The target was a GDP-mannose pyrophosphatase from the Bacteroidota/Chlorobiota group: MHNDPKPWKTLESIYLHRRPWLTMRQDRVQLANGNTIDDFYVWEYPPWLNIIALTPDEQIILIRQYRHGIGKVLFELPAGVHDRAGESLLQGAQRELLEETGYGGGQWHEWMQLSPNPALQNNISYTFLALGVEKISSQRLDATEEITIHPVSPGEAREIIENGEMLQALHVAPIMKYLLSR

The starting design was a 63-residue minibinder of two helices: MTKLERLQLMKAQLYAKAAEVRAEYEAKGNPTEEDRAWYESFMEEAEELMEILDRLEERAEAQ

The site comprised target strand residues L16, H17, M24 and F40 to W43, together with loop residues R19 to L22, D39, Y45, A119, L120 and T144. All structures and outcomes were computed, and none came from an assay. Each mutant was built on, and compared with, the best design so far (the incumbent). Swaps always refer to the binder, and target residues are marked as such.

The first mutant, M10Y/L14M/W38L/F42I, changed two hydrophobic residues on each helix. Their original contacts were unknown, as the starting design could not be placed reliably on the target. Predicted binding went down relative to the incumbent. The mutant could not be placed either, so no contact explained the decline.

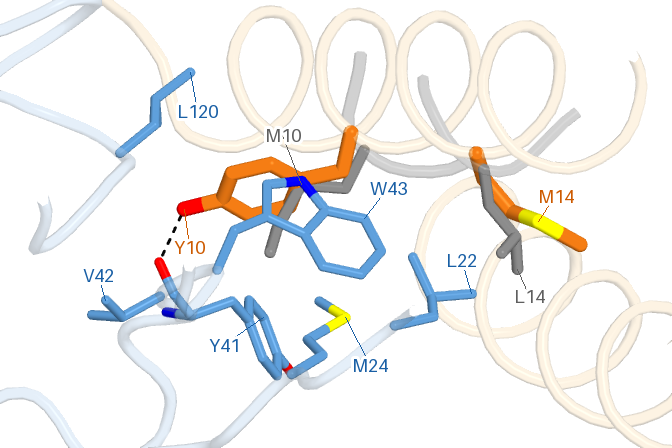
M10Y and L14M near target M24, Y41 and W43, with old side chains gray, new ones orange and target residues blue. Only one of the repeated predictions is pictured each time, with dashes for its possible hydrogen bonds; only those that persist from model to model count as bonds in the text.

K3R/W38D kept a positive charge on helix 1 and exchanged a large aromatic on helix 2 for a small acid, again at positions without known partners. The predicted affinity trailed that of the incumbent. The binding mode remained uncertain, and so did the cause.

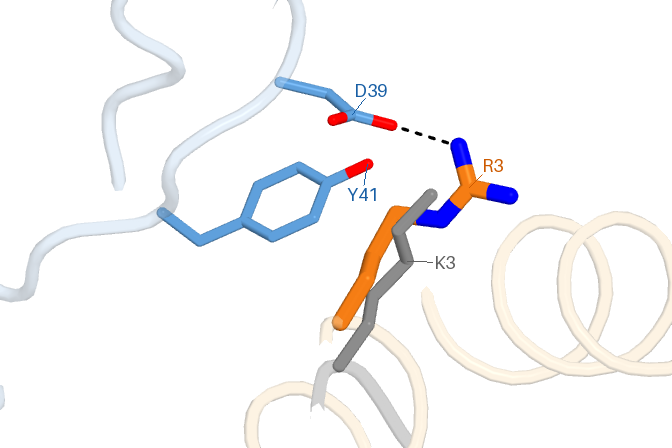
K3R beside target D39 and Y41.

Y15E/W38Y/L56I/E57I, also made on the unplaced starting design, added an acid to helix 1, while helix 2 received a smaller aromatic and two isoleucines. The swaps left the design a stronger predicted binder, and it became the incumbent. It now had a defined pose, with Y38 against target W21 and I56 against target Y41. E15 and I57 made no consistent target contact, so any contribution from them was probably indirect. No single swap could be credited.

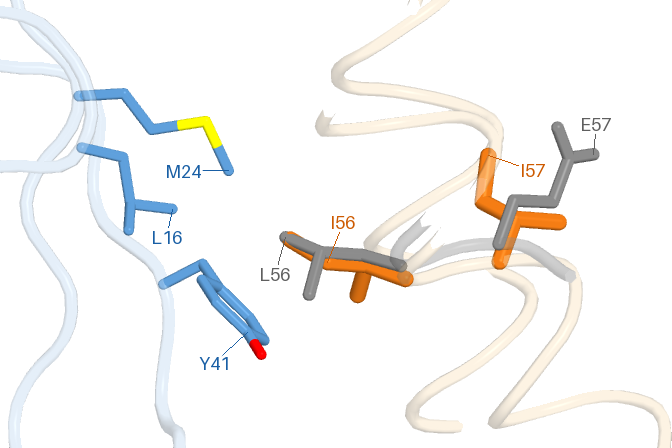
L56I and E57I with target L16, M24 and Y41.

R6I/L7V/Q13L altered helix 1. R6 had hydrogen-bonded to the backbone of target Y41 and A119 while lying against target F40 and L120. L7 had touched target Y41, and Q13 had hydrogen-bonded to target W43. Modelled binding dropped sharply, and the pose became uncertain. Aliphatic side chains cannot make those hydrogen bonds, which plausibly accounted for part of the loss.

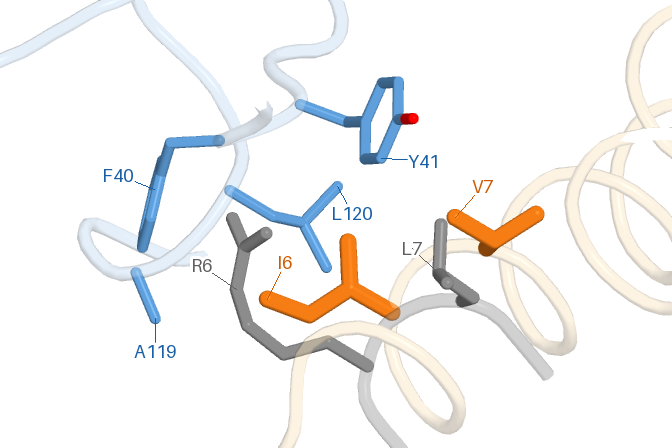
R6I and L7V with target F40, Y41, A119 and L120.

Next came L14M/F42Y/L49Y. L14 had contacted target L22 and W43, F42 had met target W21, and L49 had sat among target H17, L22, M24 and W43. Relative to the incumbent, computed affinity was greatly lowered, and no reliable complex emerged. A rigid, hydroxyl-bearing ring may have fitted poorly in the space L49 occupied, although that swap was not tested alone.

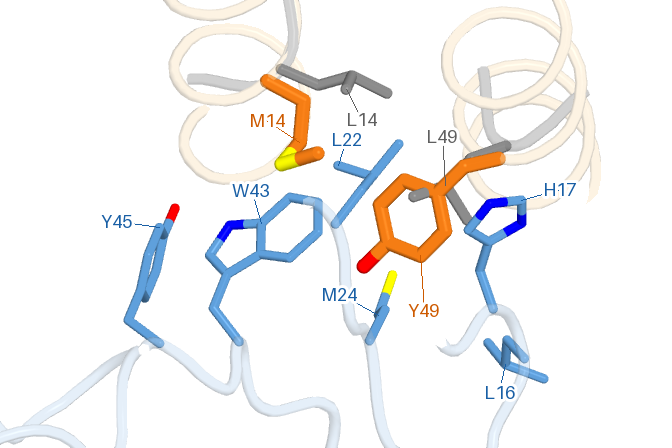
L49Y and L14M laid onto the incumbent's pose, near target H17, L22, M24 and W43.

In K28H/L53A, the outgoing residues were a loop lysine that touched target T144 and a helix 2 leucine that rested on target M24. This mutant's predicted binding was weaker than the incumbent's. H28 still reached target T144 and added target A143, whereas A53 lost steady contact. Uncovering the hydrophobic target M24 seemed the likelier cause.

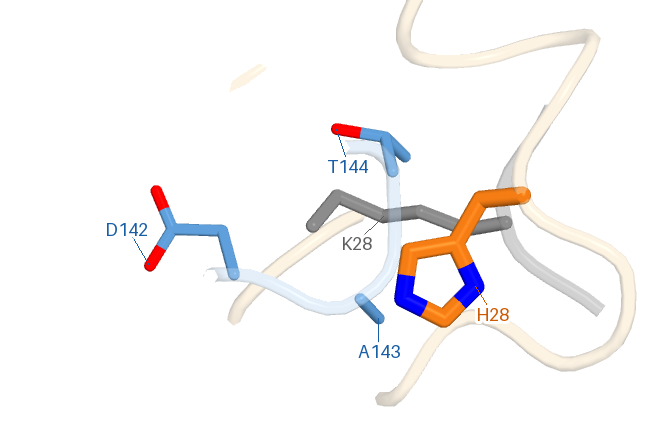
K28H beside target D142, A143 and T144.

L9H/E45Q/I52W/L53Y involved both helices. E45 had lain against target H17, formed a salt bridge with target R19 and hydrogen-bonded to target W21. L9 had met target L120, I52 had grazed target L16, and L53 had covered target M24. Predicted binding was far down against the incumbent, with no dependable pose. Neutralizing the acid and adding two bulky rings to helix 2 were both plausible costs.

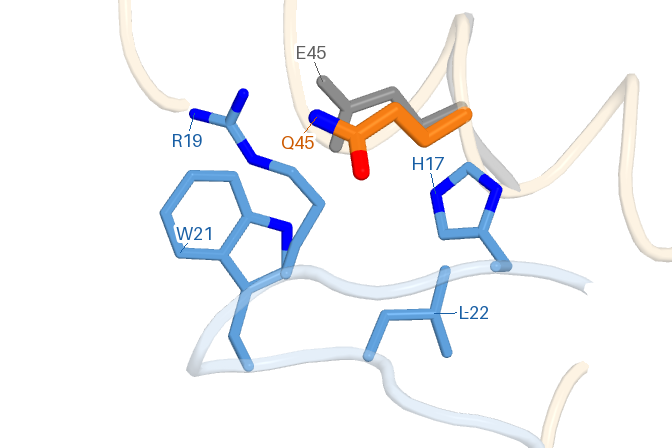
E45Q laid onto the incumbent's pose, with target H17, R19, W21 and L22.

M10Y/Y38E/E45T/L53I replaced a methionine nestled among target M24, Y41, V42, W43 and L120. It also replaced Y38, E45 and L53, partners of target W21, R19 and M24, respectively. The computed affinity fell far short of the incumbent's, and the binder could no longer be placed. Tyrosine may have been too rigid for the methionine's niche, and threonine could not have kept the salt bridge.

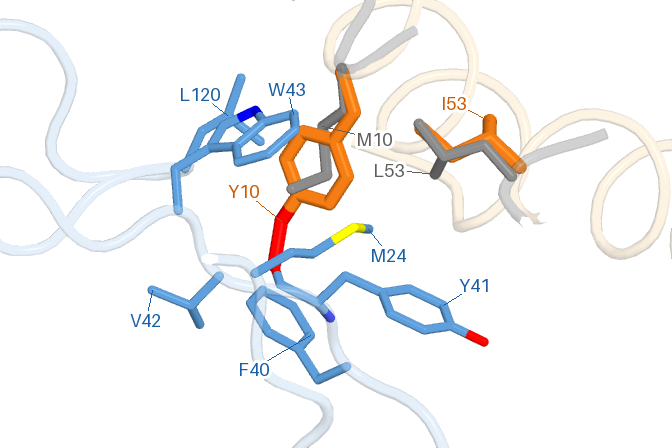
M10Y and L53I with target M24, Y41, W43 and L120.

L7P/L14G removed two helix 1 leucines, the first in contact with target Y41 and the second with target L22 and W43. It left the design a weaker predicted binder, without a settled pose. Proline and glycine both tend to destabilize helices, so the swaps may have cost helical structure as well as hydrophobic surface.

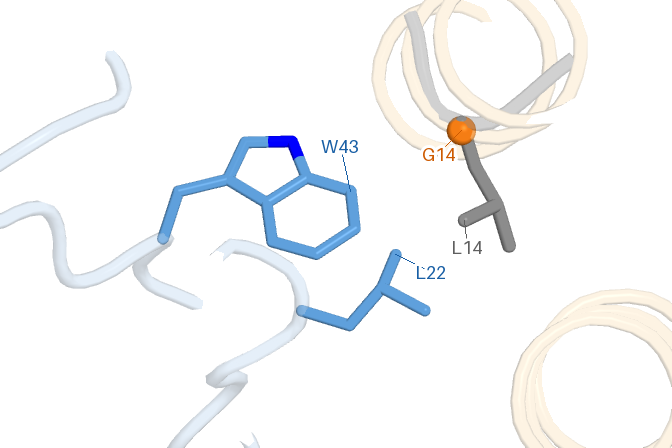
L14G beside target L22 and W43.

In Q13M/L14F/K28R/L53H, the outgoing Q13 and L14 had both engaged target W43, with L14 also touching target L22. K28 had met target T144, and L53 target M24. Given these swaps, modelled binding dropped steeply, and no contacts could be assigned. A lost hydrogen bond, crowding at position 14 and a polar ring facing target M24 were all possible reasons.

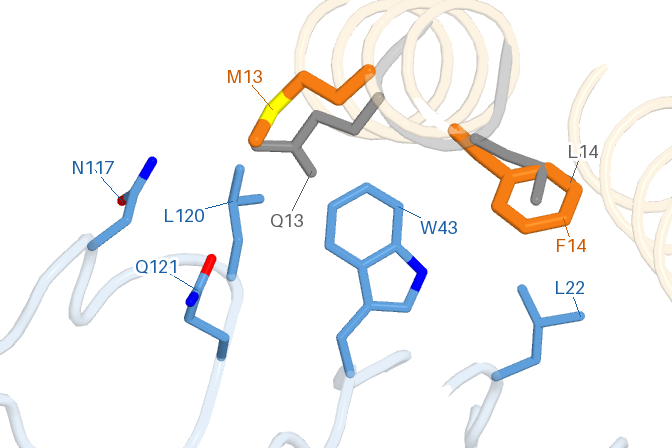
Q13M and L14F with target L22, W43 and L120.

L14V/I56L shortened the side chain facing target L22 and W43, and returned the residue on target Y41 to leucine. Predicted affinity was greatly raised, and this mutant became the incumbent. Both positions kept their partners, but contacts shifted elsewhere. K3 gained target D39 and Y41, and K17 reached target W21 as Y38 and F42 left it. The new side-chain shapes may have let helix 1 seat better, though the two effects could not be separated.

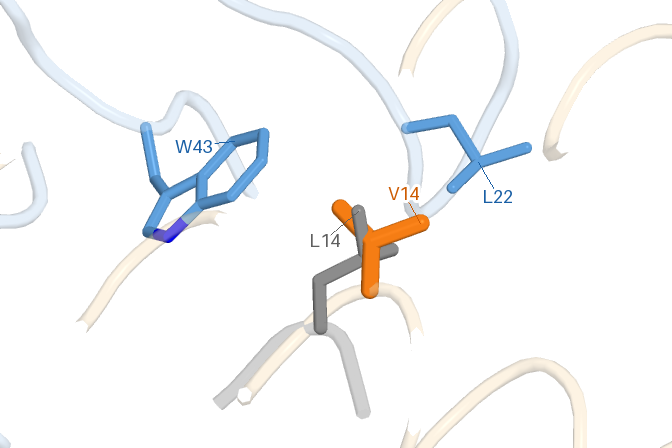
L14V beside target L22 and W43.

L9F/K17W/E45H put rings in place of L9 (on target L120), K17 (on target W21) and E45 (salt-bridged to target R19). The mutant's computed binding was about on par with that of the incumbent, which was retained. F9 kept target L120, and W17 spread across target W21, L22 and Y45. H45 hydrogen-bonded to target R19 and made a backbone hydrogen bond with target H17. These gains perhaps offset the loss of the salt bridge and of the contacts from binder S41 and F42 to target R19.

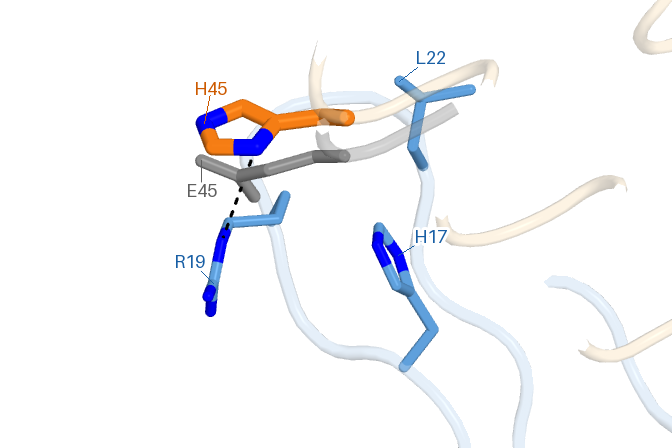
E45H with target H17, R19 and L22.

L7F/F42Y/L49F/I52H changed L7, which touched target Y41, and F42, which by then lay against target R19 and L22. It also changed the enclosed L49 and the nearby I52, which only brushed target L16 and H17. Predicted binding went far down, and the pose was unresolved. Both mutants with an aromatic at position 49 thus fared badly, suggesting limited room there, but both also carried F42Y.

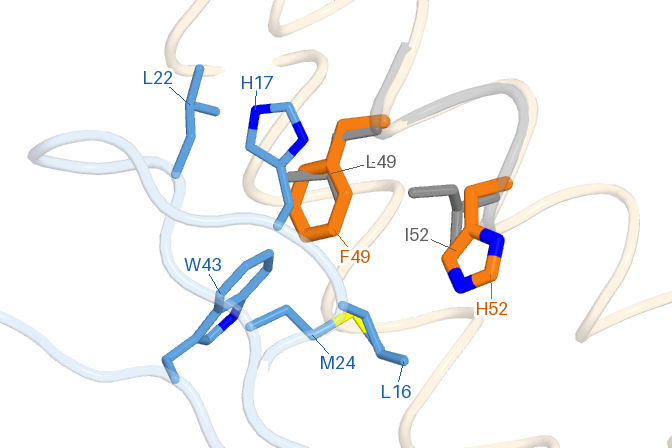
L49F and I52H laid onto the incumbent's pose, with target L16, H17, L22, M24 and W43.

R6K/Y38D/F42H replaced the arginine that bridged the backbone of target Y41 and A119, a tyrosine that skimmed target R19, and the phenylalanine on target R19 and L22. The predicted affinity exceeded that of the incumbent, and all three swaps were carried forward. K6 kept the hydrogen bond to target Y41 and lay against target Y41 and L120. H42 met target W21, while D38 had no steady partner.

Elsewhere, V21 reached target W21, E45 hydrogen-bonded to that tryptophan's backbone, and K17 gained target Y45. L9, M10 and V14 lost touch with target L120, V42 and L22, respectively. A closer fit around target W21 may have outweighed those losses.

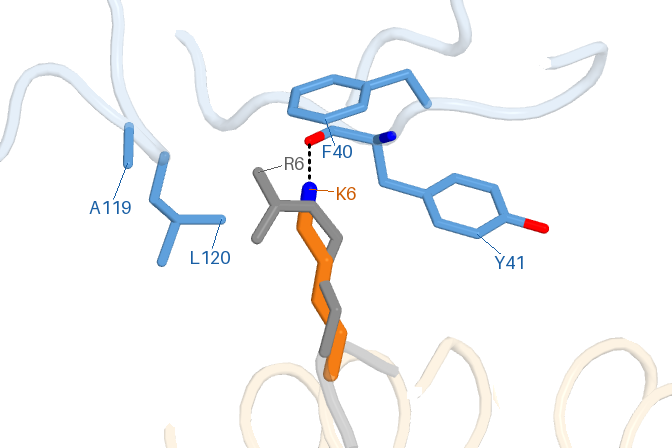
R6K with target F40, Y41, A119 and L120.

M10V/H42F shortened the residue lying among target M24, Y41, W43 and L120, and restored phenylalanine where H42 met target W21. The pair left the design a much weaker predicted binder, with no trustworthy placement. Earlier incumbents had held a pose with F42, so suspicion fell mainly on V10, which was probably too short to fill the methionine's niche.

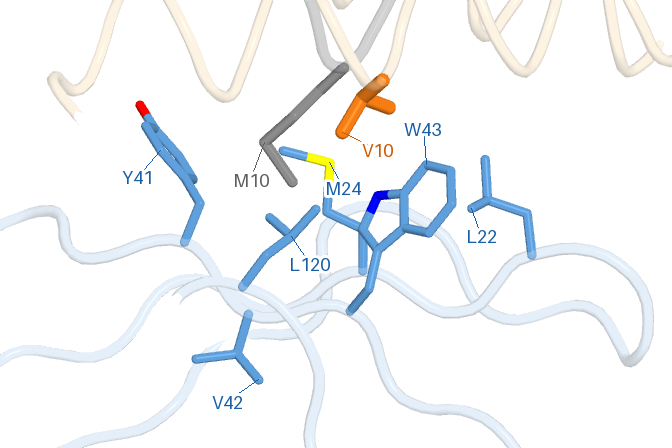
M10V with target M24, Y41, W43 and L120.

K3I/V21A/H42S/L53K replaced a lysine that touched target Y41 and formed a salt bridge with target D39. It also shrank two residues on target W21 and placed a charge where L53 met target M24. Computed binding dropped heavily, and the pose was lost. The missing salt bridge, thinner cover for the tryptophan and a lysine facing a hydrophobic patch could each have contributed.

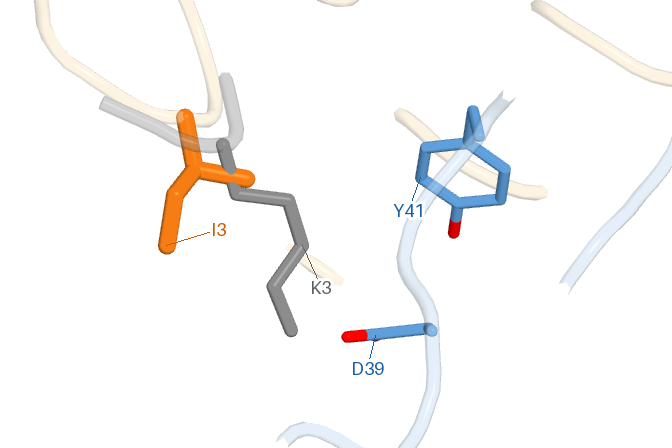
K3I laid onto the incumbent's pose, beside target D39 and Y41.

A27L/A46L enlarged two alanines with only glancing contacts, A27 with target T144 and A46 with target W21 and L22. Relative to the incumbent, predicted affinity was greatly lowered. L27 did reach target T144, L46 met target W21, and E45 gained a salt bridge with target R19. However, K17 lost target Y45, V21 lost target W21, and the backbone hydrogen bond between E45 and target H17 disappeared. The extra bulk may have nudged the binder out of its seat.

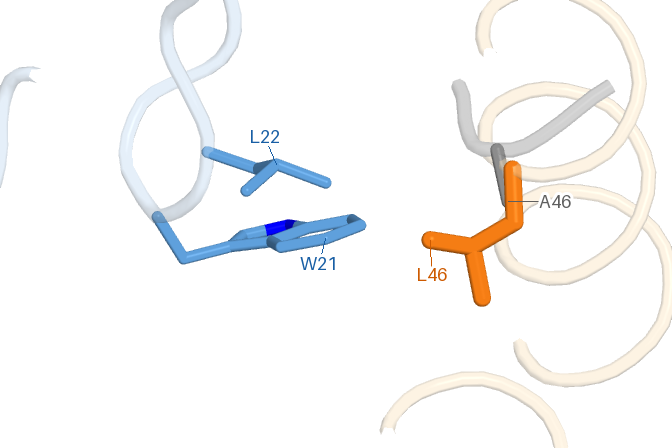
A46L beside target W21 and L22.

In Q13M/K17L/E44Y, the outgoing Q13 had hydrogen-bonded to target W43, K17 had lain against target W21 and Y45, and E44 had grazed target R19. This mutant's modelled binding was far weaker than the incumbent's. M13 touched target W43, Y45 and L120 but lacked the hydrogen bond. L17 made only marginal contacts, and Y44 had no steady partner. E45 also lost its hydrogen bonds to the backbone of target W21 and L22. The added hydrophobic contact apparently could not repay the polar losses and the looser hold on that loop.

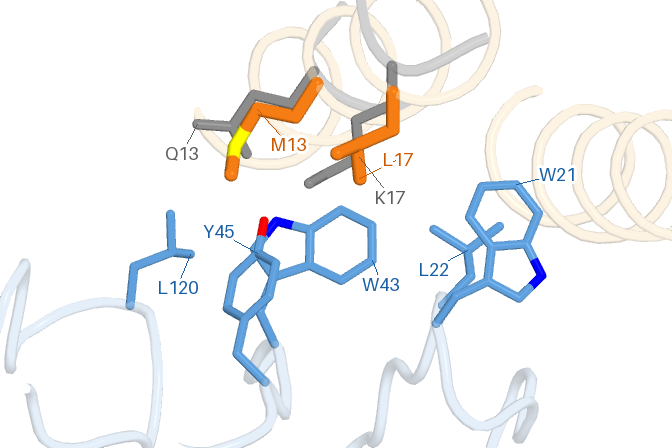
Q13M and K17L with target W21, L22, W43, Y45 and L120.

The best design overall was the incumbent produced by R6K/Y38D/F42H, with this sequence: MTKLEKLQLMKAQVEAKAAEVRAEYEAKGNPTEEDRADYESHMEEAEELMEILDRLIERAEAQ

It differed from the start by R6K/L14V/Y15E/W38D/F42H/E57I, had a well-defined modelled interface, and was predicted to bind far more strongly.

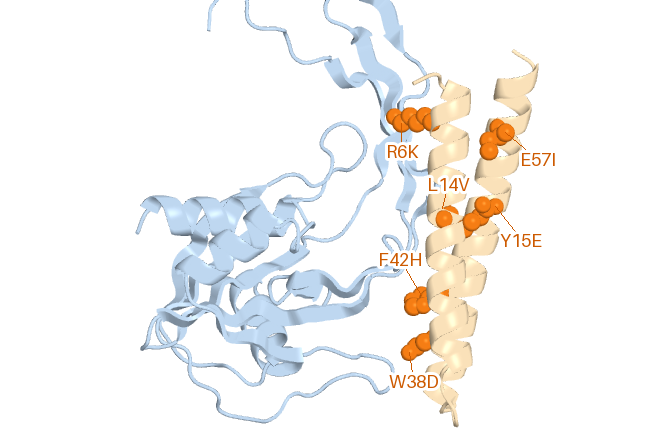
The final complex, with the target pale blue, the binder pale orange and the side chains that differ from the start as orange spheres.

Taken together, the predictions favored a core of moderately sized, non-aromatic hydrophobic side chains. M10 and L49 carried the center over target M24 and W43, supported by a compact V14 and by L53. L7 and L56 flanked target Y41, and I52 covered target L16 and H17.

Around that core, they favored matched polar groups: K3 opposite target D39, a hydrogen-bond donor at position 6 for the backbone of target Y41, and Q13 for target W43. E45 bonded to the backbone of the target loop at W21 and L22, while E48 paired with target R19 and H17. K17, V21 and H42 gathered around target W21. Tryptophan at position 17 and histidine at 45 were tolerated in one combination, without a net gain.

The predictions disfavored mutants that replaced M10, put an aromatic at position 49, gave up leucine at 53, or made positions 3, 6 or 13 hydrophobic. They also disfavored helix-breaking residues in helix 1 and extra bulk at positions 27 and 46. Every mutant carried several swaps, so each of these preferences was inferred from combinations.